User: The target is cytochrome c from Thauera: MSAAIGSLCLSASAFAQVDAEEVFKENDCHKCHHATKAKKGPSLEKIAARFKTENLGTDEAIKHMTSGGKVKLTDGTEEDHKIIDSKDPQVLNAVAKWMLDR

The starting nanobody, numbered sequentially along its chain, is: EVQLVESGGGVVQPGGSLRLSCAASGFTLSTMGLYWYRQAAGIERELIASIGPDGNTNYVDSVKGRFTISRDNSENTMYLQMNSLRAEDTGLYYCAAEEYDPSRLFYPDSQTYWGQGTLVTVSS

Predicted structure:
């Protein structure tokens, strides 16, 4: 067989699955955003509820997770809001979908 | 004077129904996000249902299909219809109202109004 089967990517295309929860934890988001309980920040359930009741989707979530800025906590102190330090749309969409799927 | 007042709590058997009301005075609910929370003994208050100014709703899985949140802006009141009640639904039910701020969806609310709670007891 003189034609080598360059079955490099000929066999299948596979999508690498982003581990959205791991990205969330690596960027310290979990320190303020518990799944169901309010801590320093609203729970993920509360965030998802706000998005659903305002008919907002992942594009708006991505704006919030990448914009940063100052946040005033309930005790009057201010902190810088953490961001997801990635510009990869696949990573950002995966985290946003994972955060809002509640 | 600004207040939210819940009513409609009580004792009911499993499978029964209750309708909770949350009436606002001193401010208008029509532009606000409205929420019901539940607090069982020894547990932190948990969000269970929400409704936006345009009537869009959200529910946690444990109440989907059994509970219905609604709002009546002409009466400045929101409601929670609770059907097929279970023992685990027992707790204090709080209504809350927050001003919508699209720049702060991930942030703590700057102002949230809370009711004082109404007790729901589901006992066999």

Expert: All structures and binding effects here are computed predictions, not measurements.

User: What is the expected outcome of arginine in place of the binder's Ile51 and isoleucine in place of Glu98?

Expert: Binding is likely far weaker than at the start. Glu98 forms salt bridges with target Lys46 and Arg50, which isoleucine cannot make, while Ile51 only grazes target Thr53. The mutant has no reliable pose, so blaming the lost charge is an inference.

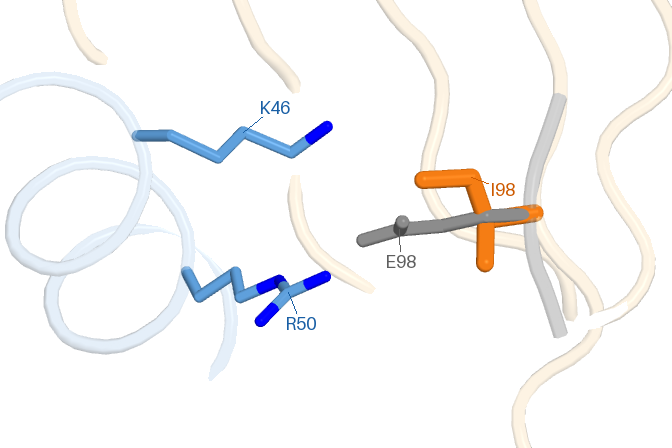
Isoleucine (orange) in place of Glu98 (gray), laid onto the earlier pose, with target Lys46 and Arg50 (blue). Only one of the repeated predictions is pictured each time, with dashes for its possible hydrogen bonds; the discussion ignores those that don't recur across predictions.

User: Is asparagine in place of Tyr35, with leucine in place of Gly52, an upgrade?

Expert: No, it's a large predicted downgrade, with no convincing placement on the target. Tyr35 rests against target Lys46, and Gly52 skims target Thr53. Asparagine may offer too little surface, or leucine may need too much room.

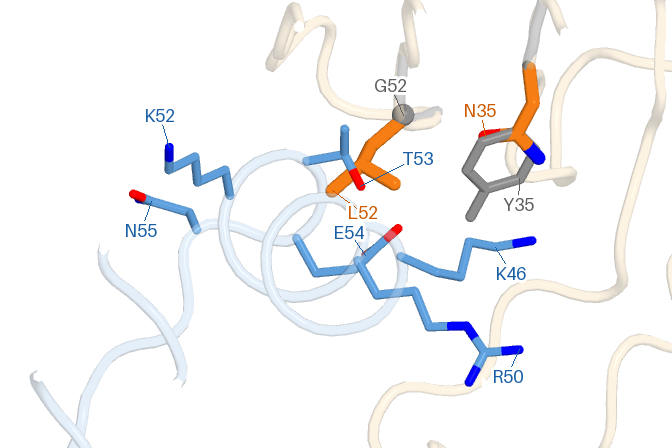
Asparagine in place of Tyr35 and leucine in place of Gly52, overlaid on the earlier pose near target Lys46 and Thr53.

User: Could serine in place of Pro53, tyrosine in place of Glu98 and tryptophan in place of Asp109 weaken the interaction?

Expert: Yes, they likely weaken it greatly. Glu98 and Asp109 both pair with target Lys46 and Arg50, whereas Pro53 hardly meets the target. No dependable pose emerges, plausibly because neutral rings leave those positive charges without acidic partners.

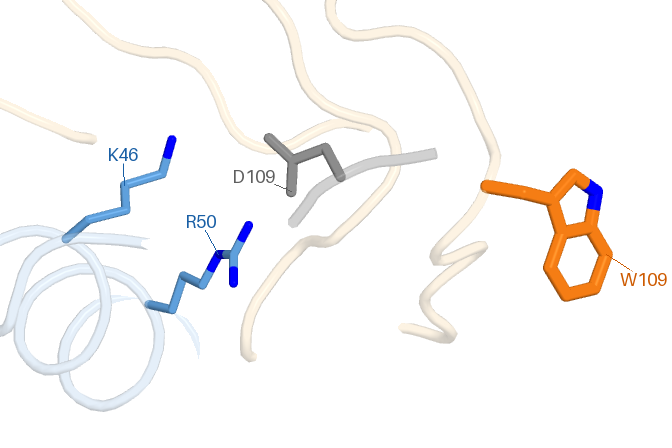
Tryptophan in place of Asp109, laid onto the earlier pose beside target Lys46 and Arg50.

User: What should I expect from tyrosine in place of Ser50, tryptophan in place of Asn58 and glutamine in place of Glu98?

Expert: Binding is likely much impaired. Ser50 lies at the edge of target Ala49 and Thr53, and Asn58 hydrogen-bonds to target Lys52. The new contacts are uncertain: the rings may crowd this helix, and glutamine keeps Glu98's shape without its charge.

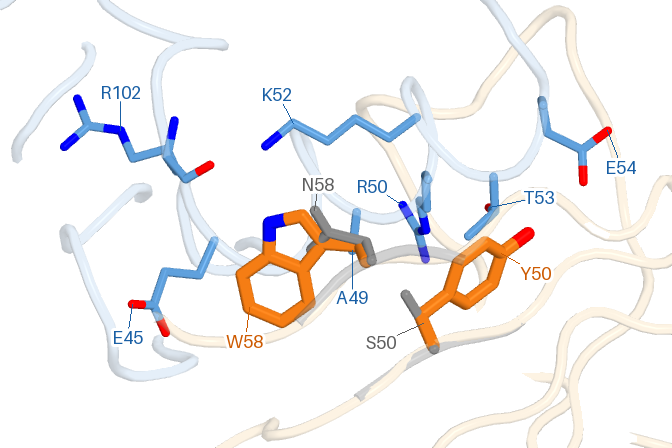
Tryptophan in place of Asn58 and tyrosine in place of Ser50, overlaid on the earlier pose near target Ala49, Lys52 and Thr53.

User: Does leucine in place of Thr57, with arginine in place of Leu105, improve on the running best?

Expert: No, it's a steep computed downgrade that leaves the pose unresolved. Thr57 is peripheral, but Leu105, in the CDR3 loop, nestles against target Arg50, Phe51 and His64. Arginine there probably trades nonpolar packing for repulsion from Arg50.

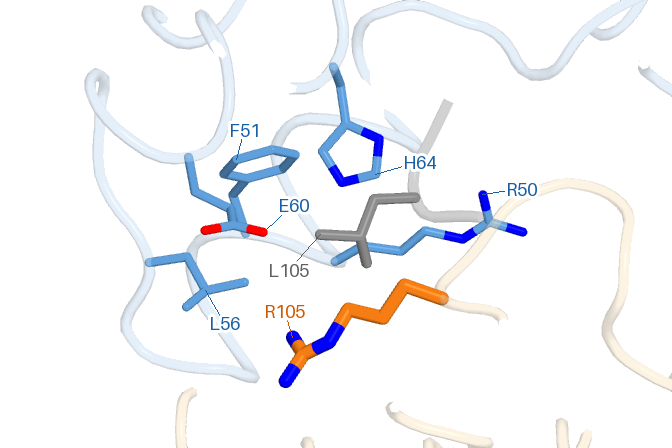
Arginine in place of Leu105, laid onto the earlier pose among target Arg50, Phe51 and His64.

User: Might leucine in place of Glu98 and tyrosine in place of Leu105 weaken binding?

Expert: Yes, likely by a wide margin, and no trustworthy complex forms. Leucine cannot maintain the salt bridges to target Lys46 and Arg50, and tyrosine may fit poorly in Leu105's space beside target Phe51.

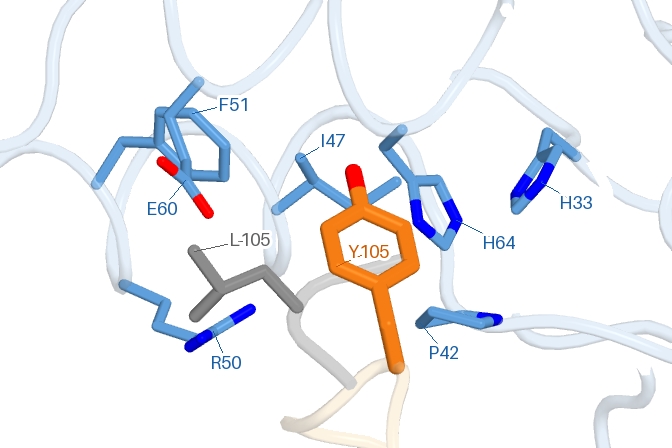
Tyrosine in place of Leu105, with target Arg50, Phe51 and His64.

User: How should phenylalanine in place of Tyr100 and glutamate in place of Ser103 compare with the running best?

Expert: Binding is likely improved, and this mutant becomes the running best. The ring at 100 still leans on target Glu54, and residue 103 still only brushes target His64. Leu105 gains contact with target Leu56, while Asn58 loses target Ala49 and Asp109 loses its bridge to target Arg50. These mixed changes don't clearly explain the gain.

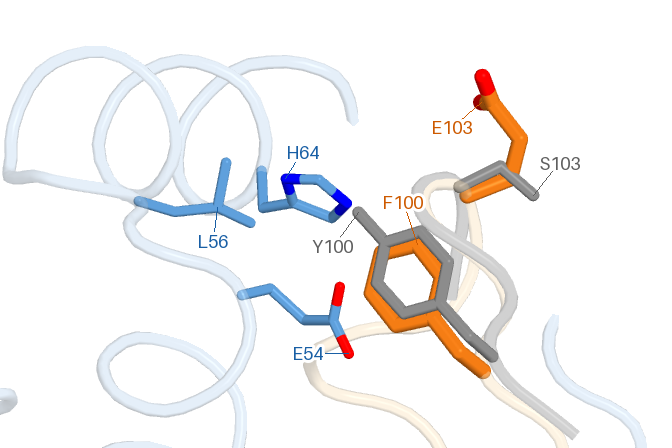
Phenylalanine in place of Tyr100 and glutamate in place of Ser103, with target Glu54, Leu56 and His64.

User: Is tryptophan in place of Asn58, with isoleucine in place of Glu98, an upgrade?

Expert: No, it's predicted to be far worse, without a settled pose. Asn58 touches target Lys52, but I suspect Glu98's lost salt bridges more, since every mutant lacking that acid has fared badly.

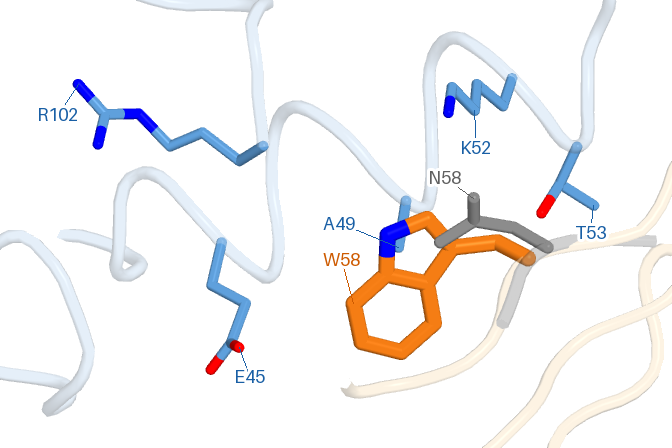
Tryptophan in place of Asn58, with target Glu45, Ala49 and Lys52.

User: Could leucine in place of both Ile51 and Phe100, plus isoleucine in place of Phe106, weaken the interaction?

Expert: Yes, it likely weakens sharply. Phe106 fills a largely hydrophobic target pocket lined by Ile47, Phe51, Ala61, His64, Met65, His81 and Met99. The smaller, branched isoleucine may underfill it, though the pose is unreliable and either leucine could contribute.

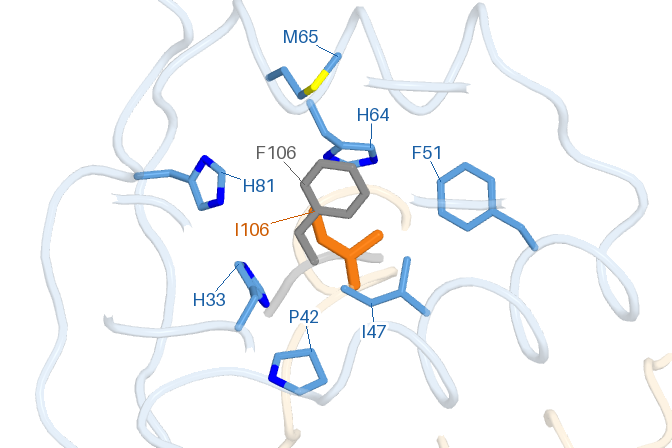
Isoleucine in place of Phe106, with target Ile47, Phe51, His64, Met65 and His81.

User: What is expected of histidine in place of Gly52, lysine in place of Pro53 and valine in place of Arg104?

Expert: Binding is likely severely impaired, with no clear docking position. Gly52 and Pro53 lightly touch target Glu54, and replacing them may reshape the CDR2 loop. Arg104 makes a backbone hydrogen bond to target Arg50, which valine could disturb indirectly.

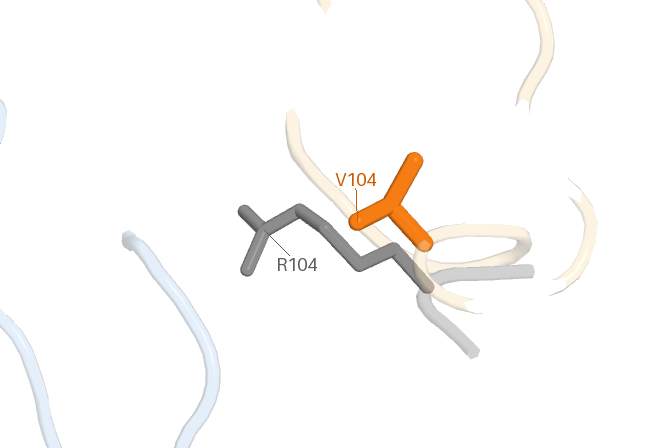
Valine in place of Arg104, with no target residue near enough to be drawn.

User: Are threonine in place of Ile51, asparagine in place of Thr57 and tyrosine in place of Phe100 an upgrade?

Expert: No, they're a major predicted downgrade, and the mutant cannot be placed confidently. Ile51 and Thr57 scarcely reach target Thr53, and the starting design accommodates Tyr100, so the contacts explain little. CDR2 may lose internal support.

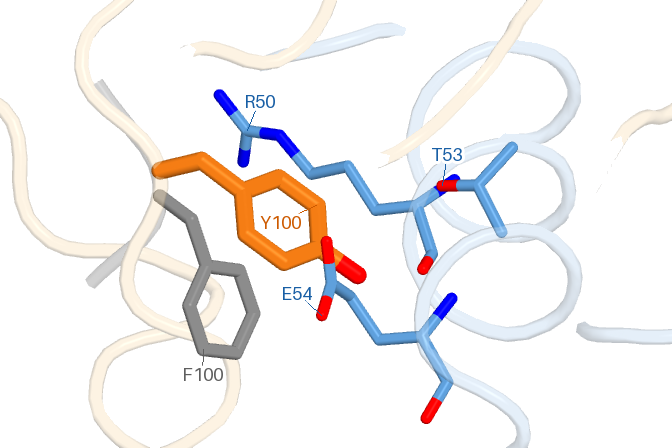
Tyrosine in place of Phe100, laid onto the earlier pose near target Arg50, Thr53 and Glu54.

User: Could asparagine in place of Gly52 and serine in place of Glu103 weaken binding?

Expert: Yes, they likely do. Asn52 adds hydrogen bonds to target Glu54 and the backbone of Thr53, Ser103 makes no lasting contact, and Asp109 regains target Arg50. However, hydrogen bonds from Tyr37, Pro102 and Arg104 to target Lys46, His64 and Arg50, respectively, disappear. The local gains may come at the cost of the wider fit.

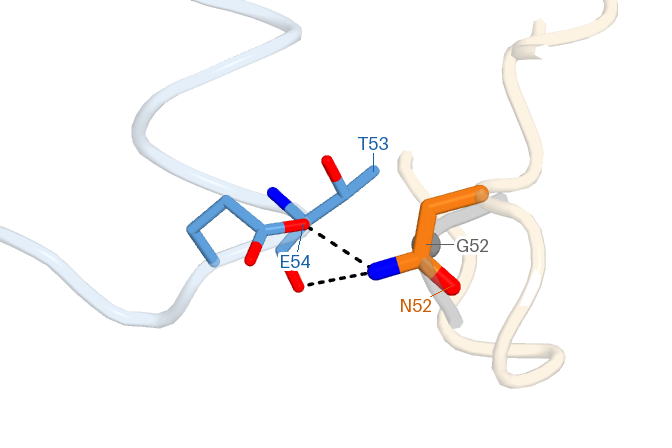
Asparagine in place of Gly52, with target Thr53 and Glu54.

User: What is the outlook for phenylalanine in place of Gly52 and lysine in place of Arg104?

Expert: Binding is likely far poorer, with no credible pose. Lysine keeps the charge and could in principle keep the backbone bond to target Arg50. A ring crowding glycine's spot beside target Thr53 and Glu54 seems the likelier cause.

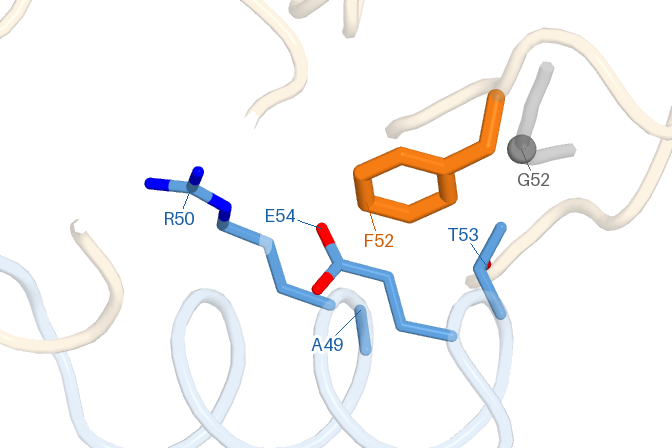
Phenylalanine in place of Gly52, with target Ala49, Arg50, Thr53 and Glu54.

User: Are tyrosine in place of Asn58, valine in place of Phe100 and serine in place of Glu103 an upgrade?

Expert: Yes, they're a predicted upgrade, and all three enter the running best. Where Asn58 meets only target Lys52, tyrosine spreads across the target's Ala48, Ala49, Lys52 and Arg102. Val100 retains contact with target Glu54, Ser103 has no steady partner, and Asp109 again bridges to target Arg50. A flat ring plausibly suits the helix's small alanines, but its share of the gain isn't isolated.

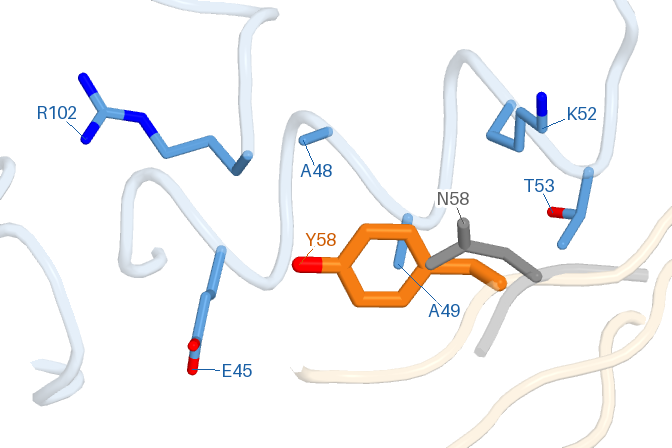
Tyrosine in place of Asn58, with target Ala48, Ala49, Lys52 and Arg102.

User: Might asparagine in place of both Gly52 and Tyr58, plus tyrosine in place of Val100, weaken the interaction?

Expert: Yes, likely a great deal, and the bound arrangement becomes uncertain. Removing Tyr58 presumably sacrifices its broad contact with the target helix, while Asn52 and Tyr100 may compete for room near target Glu54.

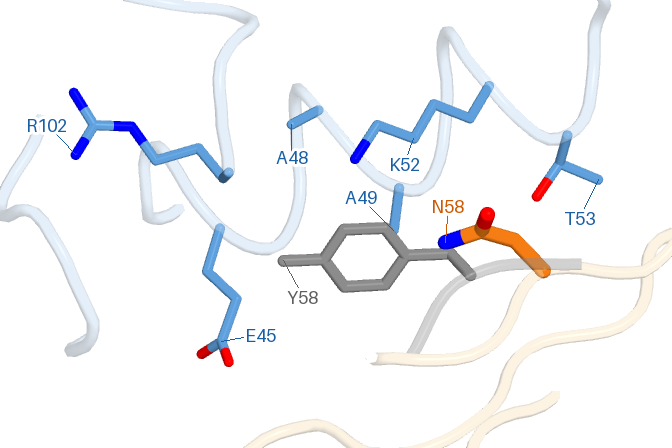
Asparagine in place of Tyr58, with target Ala48, Ala49, Lys52 and Arg102.

User: What is the expected outcome of arginine in place of the binder's Pro102 and leucine in place of Tyr107?

Expert: Binding is likely improved, so both swaps join the running best. Proline only grazes target Glu54 and Glu60. Arginine forms a salt bridge with Glu54, hydrogen-bonds to its backbone and lies against target Leu56, while its own backbone bonds to target His64. Leu107 keeps tyrosine's backbone bond to target Arg50 and contact with Val71, but not His81, and Leu105 loses target Leu56. The new charge pair may outweigh those losses, though neither swap appears alone.

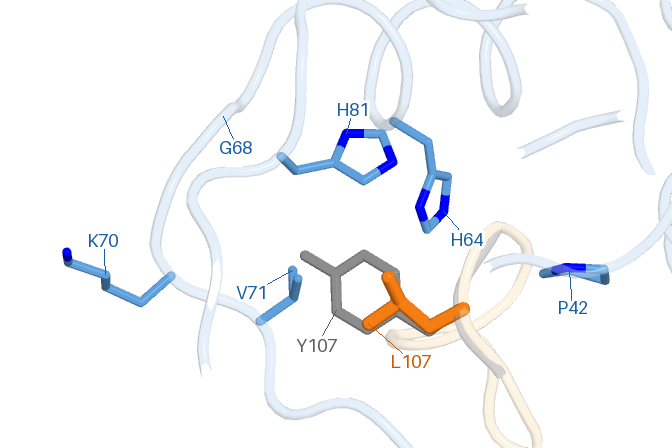
Leucine in place of Tyr107, with target His64, Val71 and His81.

User: Is asparagine in place of Gly52, with arginine in place of Asn56, an upgrade?

Expert: No, it's a modelled downgrade. Asn52 again hydrogen-bonds to target Thr53 and Glu54, Arg56 keeps contact with target Thr53 while reaching Asn55, and binder Leu47 meets target Lys46. Added contacts don't explain the decline; perhaps the loop needs glycine's small size or flexibility.

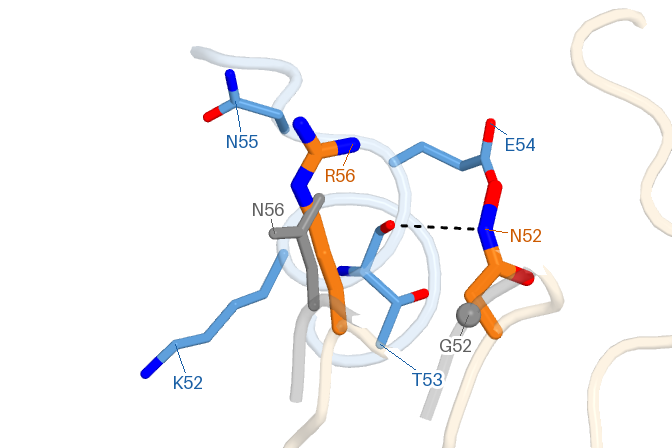
Arginine in place of Asn56 and asparagine in place of Gly52, with target Thr53, Glu54 and Asn55.

User: Could tyrosine in place of Glu98 and tryptophan in place of Pro108 weaken binding?

Expert: Yes, they likely weaken it drastically, leaving no well-defined pose. Tyrosine removes the charge facing target Lys46 and Arg50. Pro108 sits lightly beside target Gly41, Pro42 and Thr74, where tryptophan could clash or alter CDR3's shape.

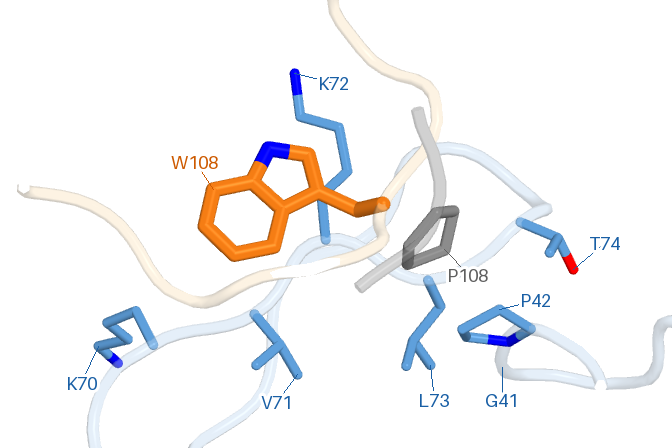
Tryptophan in place of Pro108, with target Gly41, Pro42 and Thr74.

User: Which design is best overall?

Expert: The one carrying Tyr58, Val100, Arg102 and Leu107, with position 103 back to serine. It is predicted to bind far better than the start, with moderate confidence in its interface: EVQLVESGGGVVQPGGSLRLSCAASGFTLSTMGLYWYRQAAGIERELIASIGPDGNTYYVDSVKGRFTISRDNSENTMYLQMNSLRAEDTGLYYCAAEEVDRSRLFLPDSQTYWGQGTLVTVSS

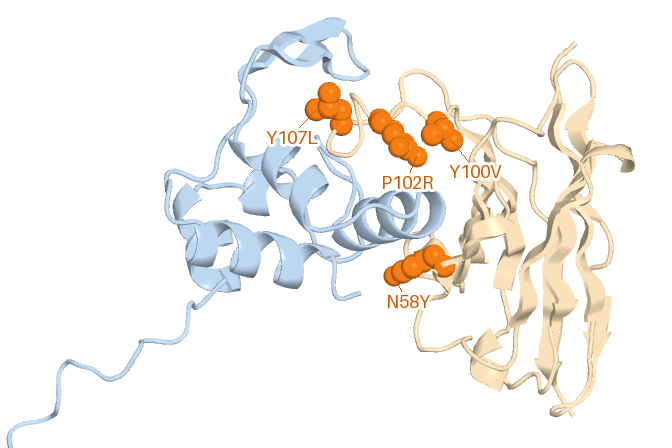
The final complex, with the target pale blue, the binder pale orange and side chains differing from the start as orange spheres.

User: What does this target want from a binder?

Expert: The predictions favor acids at binder positions 98 and 109, facing target Lys46 and Arg50, and hydrophobic Leu105 and Phe106 against the surface around target Phe51 and His64. Backbone bonds from binder residues 104, 105 and 107 also hold target Arg50, while Tyr35 and Tyr37 meet target Lys46. Around that core, they favor tyrosine at 58 along the target helix, valine at 100 and arginine at 102 beside target Glu54, and leucine at 107 against target Val71.

They disfavor neutral replacements for Glu98, arginine or tyrosine at 105, loss of the ring at 106, and larger residues in place of Gly52, even when these add hydrogen bonds. Because every mutant combines swaps, each single-position preference remains an inference.